Researcher: The target is the host attachment protein from Myxococcota: MKRACIAIVDALRARIYTYEQTARDGAGATGALREVTDLVNPGRRGHDLYSTTKPGIKRSSPGGGTTDDHRDAHVDELDRRFARQVIAEIDRIAREQGYDRVLIVASPAMLGELRGVAGSLRRPELEVDYIARDLAQLTSPQIHDHLAQLRLVAPRRAVSAAG

The starting minibinder is: MKLTEEMKEEVREIYEQTGGYKGFNEKVAARELVELLAYDELKEQGKDYNSSESVKEIYKELKNKYFSAYYDEIKELYDELKA

Here is the predicted structure of the unmutated complex.
Amino acid sequence: MKRACIAIVDALRARIYTYEQTARDGAGATGALREVTDLVNPGRRGHDLYSTTKPGIKRSSPGGGTTDDHRDAHVDELDRRFARQVIAEIDRIAREQGYDRVLIVASPAMLGELRGVAGSLRRPELEVDYIARDLAQLTSPQIHDHLAQLRLVAPRRAVSAAG
Amino acid sequence: MKLTEEMKEEVREIYEQTGGYKGFNEKVAARELVELLAYDELKEQGKDYNSSESVKEIYKELKNKYFSAYYDEIKELYDELKA
Repeated sequence: MKRACIAIVDALRARIYTYEQTARDGAGATGALREVTDLVNPGRRGHDLYSTTKPGIKRSSPGGGTTDDHRDAHVDELDRRFARQVIAEIDRIAREQGYDRVLIVASPAMLGELRGVAGSLRRPELEVDYIARDLAQLTSPQIHDHLAQLRLVAPRRAVSAAG
Repeated sequence: MKLTEEMKEEVREIYEQTGGYKGFNEKVAARELVELLAYDELKEQGKDYNSSESVKEIYKELKNKYFSAYYDEIKELYDELKA
């Protein structure tokens, strides 16, 4: 793979990268993975989607069952809305920058949501692949190393301050 | 501390790959370079970012050290590339 738009997604955020293979010093192909967009799930902006359920405060609600059923449906809708936002941004980048290859790397839960809303990416000129990996909490060079280990991208080039 | 030629080339490549995106500037380019420097320094020390909170803190300190050391020169180079 020489050029691609690569999205690294979980339920909290999406990190969207450009990937370009380079040939430097003739030692073999290396890749450059650069983060160009960072999207935060609006339903997770407060870092506690379930803040109305205050653990350890009280459980004196005798008429209410647990909040799990309503919480699950609400979380799914918020995650679906986020997945639409992520797909729209991938589509925009691919069109504006002329990528014909997209790689979507997501936690299993988000991958299902992303597949379900990815209709705009179903074009004959665009090749889309999905990878079930939860990498969004890693550093960018760790993400690159993981993708290279999977043989999806060329390895990154080490950079040293010491010369 | 001075940028090496390898580090300057990395800044040029960051600019070539991302310089057309809204919100990309010299601060973003500096953060990307220092992230690479800090990560490779951890690896040279035999440390893994994910192994403990103390290693994650060392990584943050390295990023801050390298950002402080190189930002002005990165900005100067980035401004020349934009011109």

Modeller: The structures here are predicted, and every verdict on binding is computed from their interfaces rather than measured.

Researcher: Predict the direction in which histidine in place of the binder's Glu35 shifts affinity for the target.

Modeller: Downward; affinity likely drops. From the second helix, Glu35 hydrogen-bonds to the backbone of target Ser140 and rests against Pro141. Histidine keeps no lasting contact, perhaps because its ring cannot reproduce the carboxylate's reach and geometry. The starting design remains the running best.

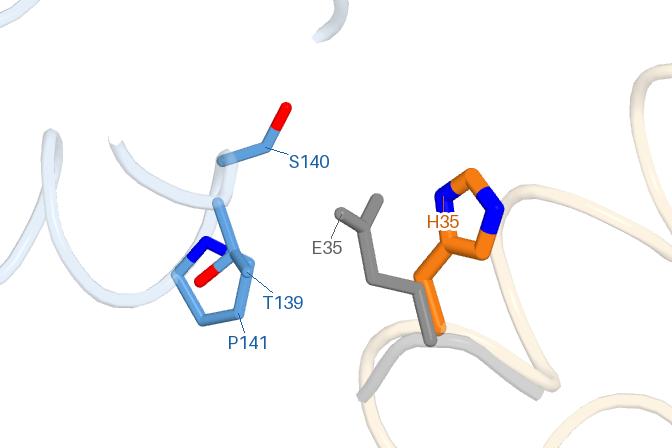
Histidine in place of Glu35 near target Thr139, Ser140 and Pro141, with the old side chain gray, the new one orange and target residues blue. Dashes in these pictures mark polar contacts in a single prediction; the text goes by what most predictions agree on, which may be fewer bonds.

Researcher: So if I introduce tyrosine in place of Glu10 and tryptophan in place of Asp40, does binding go down?

Modeller: Yes, predicted binding drops sharply, and the candidate has no reliable placement. Glu10, in the first helix, forms salt bridges with target Arg34 and Arg157. Asp40, in the second, pairs with Arg156 and hydrogen-bonds to the Val159 backbone. Aromatic rings cannot supply that negative charge, though either mutation could be responsible.

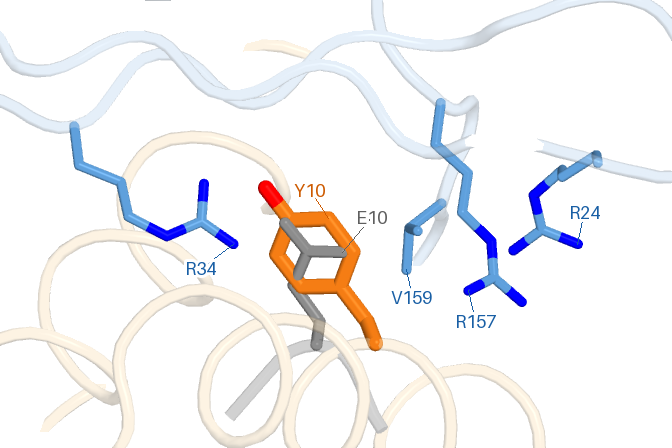
Tyrosine in place of Glu10, with target Arg24, Arg34, Arg157 and Val159.

Researcher: I need a binder at least as good as the running best. Does the candidate with tyrosine in place of Gln17 clear that bar?

Modeller: No, it is predicted to fall far short, with no convincing bound arrangement. Gln17, in the first helix, hydrogen-bonds to the backbone of target Thr18 and Ala32 and to the side chains of Thr18 and Arg34. Its slender amide both donates and accepts hydrogen bonds, and a bulky ring probably cannot fit that network.

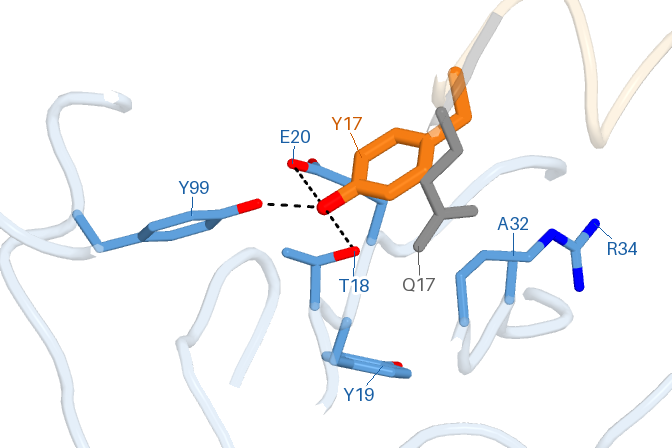
Tyrosine in place of Gln17, with target Thr18, Glu20, Ala32 and Arg34.

Researcher: Which way does affinity shift with tryptophan in place of Phe24 and tyrosine in place of Glu32?

Modeller: Steeply downward in the prediction, which leaves the binder's position uncertain. Phe24, in a loop, lies against target Val36, while Glu32, in the second helix, only grazes target Arg34 and Glu35. Both replacements are larger, so crowding is plausible, but neither is tested alone.

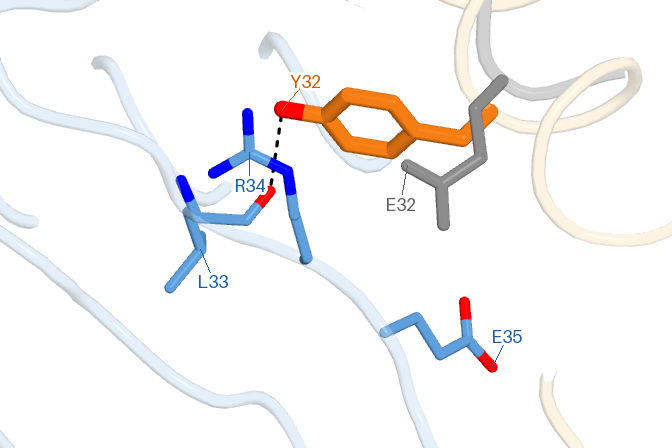
Tyrosine in place of Glu32, with target Leu33, Arg34 and Glu35.

Researcher: If I introduce threonine in place of Leu33 and glutamate in place of Asp48, does binding go down?

Modeller: Yes, it is expected to drop heavily, and no dependable complex emerges. Leu33, in the second helix, hardly reaches target Val159, and Asp48, in a loop, just brushes Gln142. Such faint contacts don't explain the result.

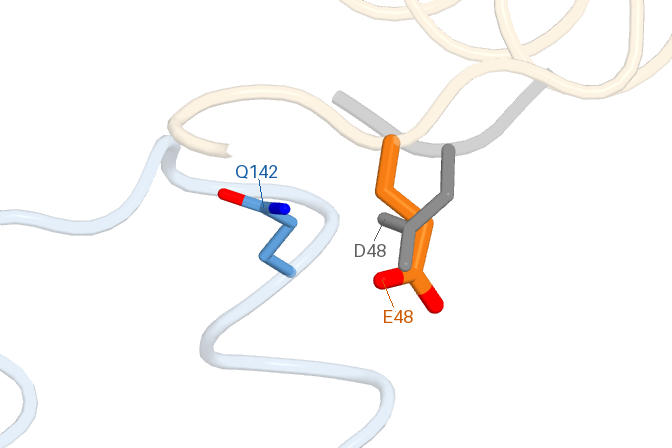
Glutamate in place of Asp48, with target Gln142.

Researcher: Does the candidate with valine in place of Tyr39 and isoleucine in place of Glu44 at least match the running best?

Modeller: No, its predicted binding falls short. Tyr39, in the second helix, lies against target Pro141, Gln142 and Arg156 and hydrogen-bonds to Asp145. The shorter valine reaches only Thr139 and Pro141, and the binder's neighbouring Asp40 loses its salt bridge to Arg156. Position 44 makes no stable contact either way, which suggests, without proving, that the loss comes from position 39.

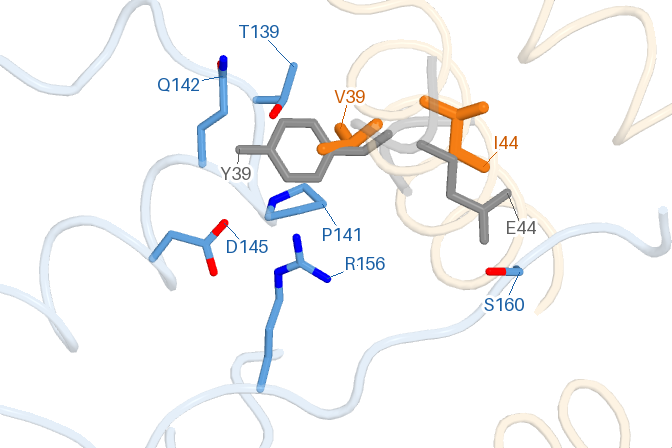
Valine in place of Tyr39 and isoleucine in place of Glu44, with target Thr139, Pro141, Gln142, Asp145 and Arg156.

Researcher: Predict how glutamine in place of Tyr39 shifts affinity.

Modeller: Downward; affinity likely drops. Glutamine still touches target Pro141 and Gln142 and adds a hydrogen bond to Thr139, but gives up Asp145 and Arg156. The binder's Glu35 also loses its hold on Ser140 and Pro141. Taken with the valine result, this suggests that the broad ring both covers this patch and steadies its neighbours.

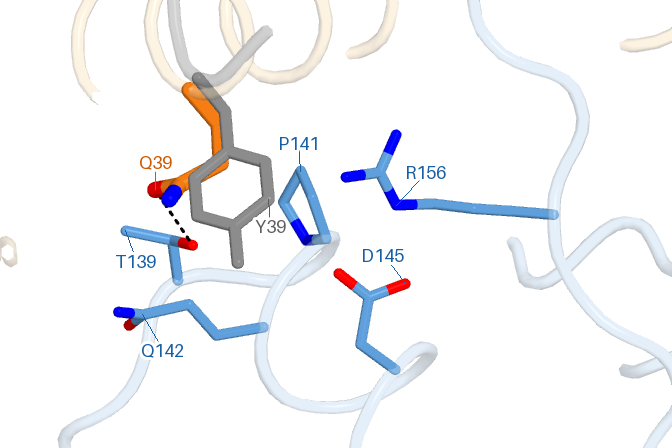
Glutamine in place of Tyr39, with target Thr139, Pro141, Gln142, Asp145 and Arg156.

Researcher: So if I introduce valine in place of Leu37, does binding go down?

Modeller: No, predicted binding goes up. From the second helix, Leu37 meets target Val159, Ser160 and Ala161. Valine keeps Val159 and Ala161, and the binder's Leu36 now touches Val159 too, although its Lys43 loses a salt bridge to Asp145. A smaller hydrophobic side chain may let the target's tail settle closer. This candidate becomes the running best.

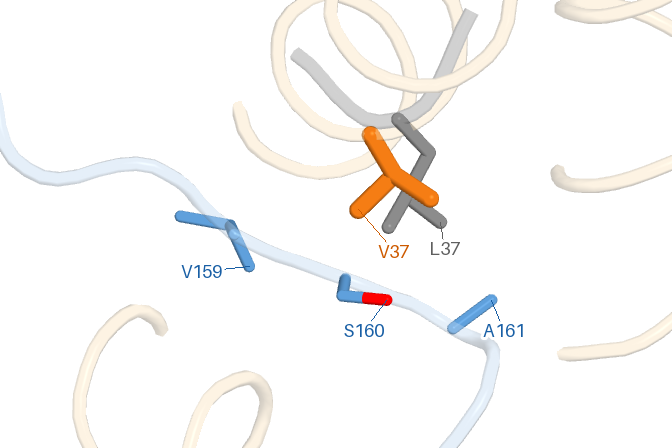
Valine in place of Leu37, with target Val159, Ser160 and Ala161.

Researcher: I need to match that running best. Does tyrosine in place of Gln17, with lysine in place of Tyr70, clear the bar?

Modeller: No, it misses by a wide margin in the prediction, with no trustworthy placement. Tyr70, in the third helix, only skims target Ala161. Losing Gln17's hydrogen bonds is the likelier cause, since tyrosine there did similar damage alone.

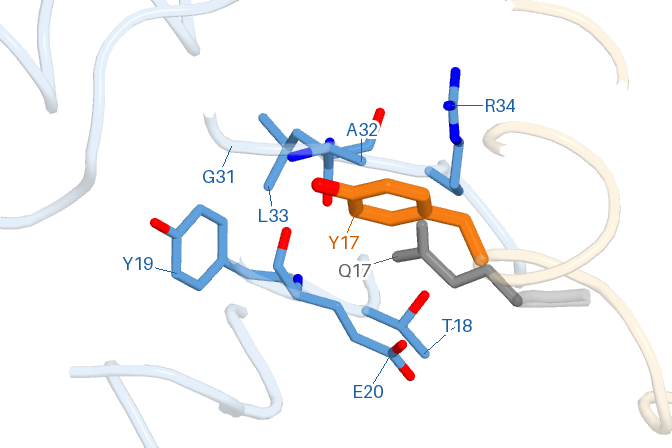
Tyrosine in place of Gln17, laid onto the earlier design's pose, with target Thr18, Glu20, Ala32 and Arg34.

Researcher: In which direction does tryptophan in place of Glu10 move affinity?

Modeller: Downward; affinity likely drops a long way. Tryptophan lies against target Arg157 and Val159, but the salt bridges to Arg34 and Arg157 vanish. The binder's Gln17 also loses its hydrogen bonds to target Thr18 and Ala32. The acid apparently helps hold the first helix in position, which packing alone doesn't achieve.

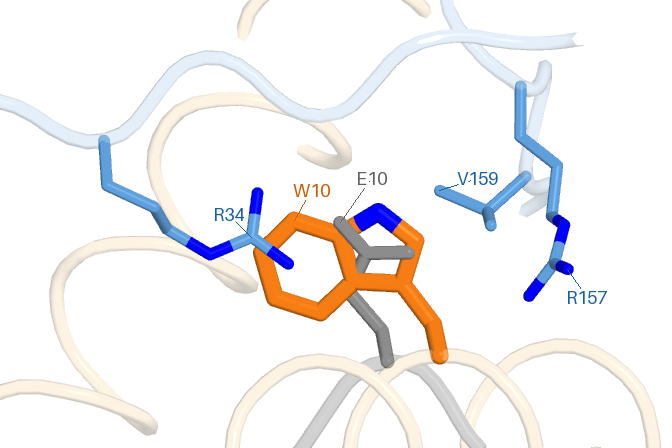
Tryptophan in place of Glu10, with target Arg34, Arg157 and Val159.

Researcher: If I combine tyrosine in place of Gln17 with isoleucine in place of Leu33, does binding go down?

Modeller: Yes, predicted binding plunges, and the binder finds no clear place on the target. Leu33 has only a glancing contact with target Val159, and isoleucine is a similar residue. Every candidate carrying Tyr17 fares this way, which again points to the missing amide.

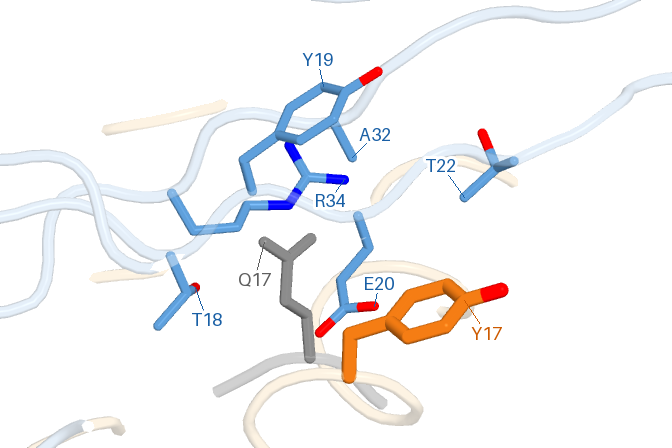
Tyrosine in place of Gln17, with target Thr18, Glu20, Ala32 and Arg34.

Researcher: Is the candidate with asparagine in place of Glu32 at least as good as the running best?

Modeller: Yes, and it is predicted to surpass it. In the running best, the binder's Glu32 sits near the target's Glu35, putting negative charges together. Asparagine is neutral and hydrogen-bonds to that residue's backbone, so the gain plausibly comes from trading repulsion for a compact polar contact. The binder's Tyr21 also gains a hydrogen bond to target Glu89. Asn32 joins Val37 in the running best.

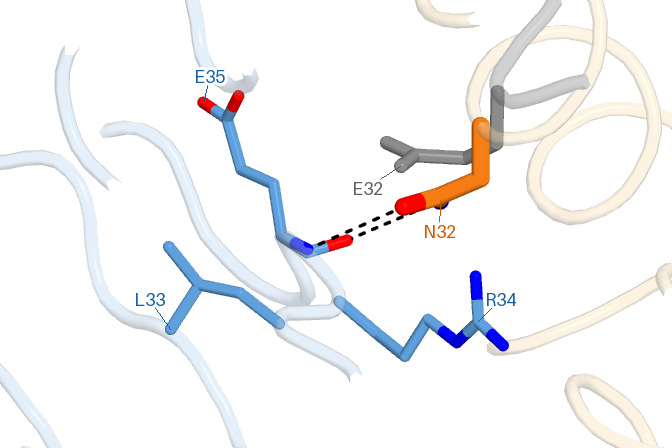
Asparagine in place of Glu32, with target Leu33, Arg34 and Glu35.

Researcher: Predict the direction in which histidine in place of Glu9 shifts affinity.

Modeller: Neither direction; affinity is likely about unchanged. In the running best, Glu9 sits in the first helix without a persistent target contact, and histidine only brushes target Arg157. The position seems peripheral, and the mutation is not carried forward.

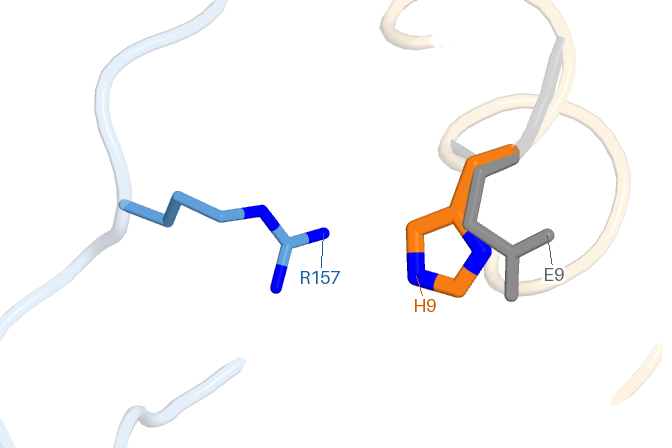
Histidine in place of Glu9, with target Arg157.

Researcher: So if I introduce leucine in place of Tyr21 and serine in place of Asn50, does binding go down?

Modeller: No, predicted binding goes up substantially. Both positions lie in loops. Tyr21 rests on target Val36, Ile93 and Gln97 and hydrogen-bonds to Thr37, Glu89 and Arg92. Leucine gives up those hydrogen bonds but keeps the packing and adds Glu96, while the backbones of the binder's Gln17 and Lys22 gain hydrogen bonds to Gln97 and Arg92. The smaller side chain may let the loop approach the target's helix more closely. Ser50 hydrogen-bonds to target Gln142, which Asn50 scarcely reached. The credit can't be divided, and both mutations enter the running best.

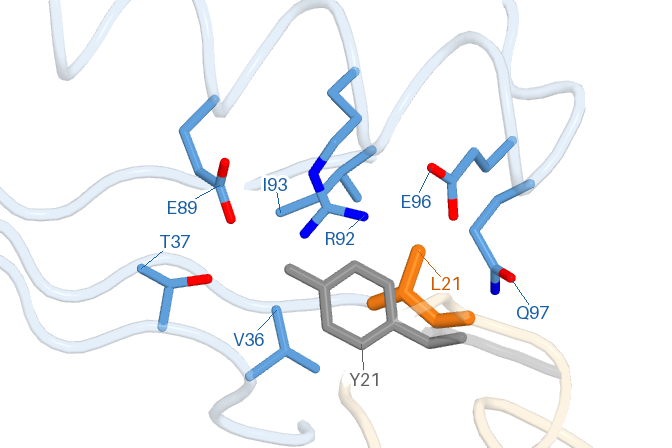
Leucine in place of Tyr21, with target Val36, Arg92, Ile93, Glu96 and Gln97.

Researcher: Does the candidate with glutamate in place of Leu21 and alanine in place of Glu35 clear that bar?

Modeller: No, it is computed to fall far short, without a credible complex. Glutamate would bring charge to the hydrophobic patch at target Val36 and Ile93, beside the acidic Glu96. Alanine cannot supply the salt bridge that the binder's Glu35 now makes with target Arg15, nor its hydrogen bonds to Ser140. Either change could account for the loss.

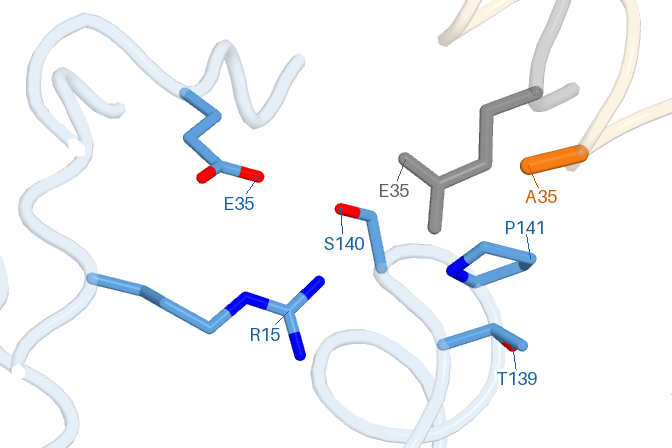
Alanine in place of the binder's Glu35, with target Arg15, Ser140 and Pro141.

Researcher: Which way does tyrosine in place of the binder's Glu35 shift affinity?

Modeller: Downward; affinity likely drops greatly, and the binder's placement becomes unreliable. Tyrosine adds bulk and removes the charge that pairs with target Arg15. Together with the histidine result, this suggests that the site around Ser140 suits a carboxylate, even with the target's own Glu35 nearby.

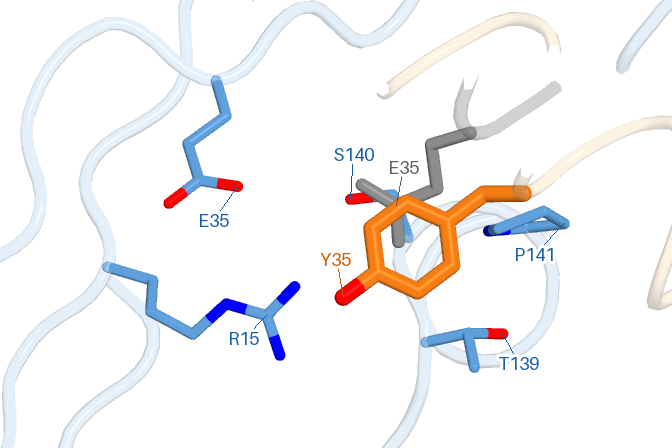
Tyrosine in place of the binder's Glu35, with target Arg15, Ser140 and Pro141.

Researcher: Which design is best overall?

Modeller: The one carrying Leu21, Asn32, Val37 and Ser50. It is predicted to bind far better than the start, with a confidently modelled interface: MKLTEEMKEEVREIYEQTGGLKGFNEKVAARNLVELVAYDELKEQGKDYSSSESVKEIYKELKNKYFSAYYDEIKELYDELKA

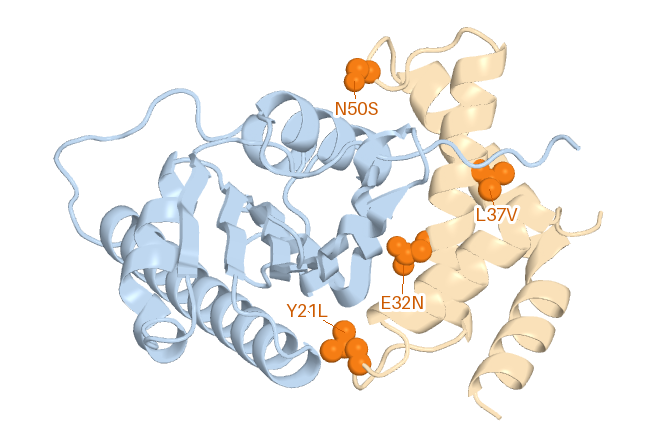
The whole final complex, with the target pale blue, the binder pale orange and side chains that differ from the start as orange spheres.

Researcher: What does this target want from a binder?

Modeller: The predictions favor acids facing its arginines: the binder's Glu10 against Arg34 and Arg157, Glu35 against Arg15 and Ser140, and, on less direct evidence, Asp40 against Arg156. They also favor the amide of Gln17 at target Thr18 and Ala32, the ring of Tyr39 over Pro141 and Gln142, a compact hydrophobic residue at position 37 against Val159 and Ala161, and a small neutral amide at 32 beside the target's Glu35. Leucine at 21, against Val36 and Ile93, and serine at 50, beside Gln142, are supported as a pair.

The changes to avoid, by these predictions, are aromatic rings at binder positions 10, 17 and 35, smaller side chains at 39, and negative charge at 32.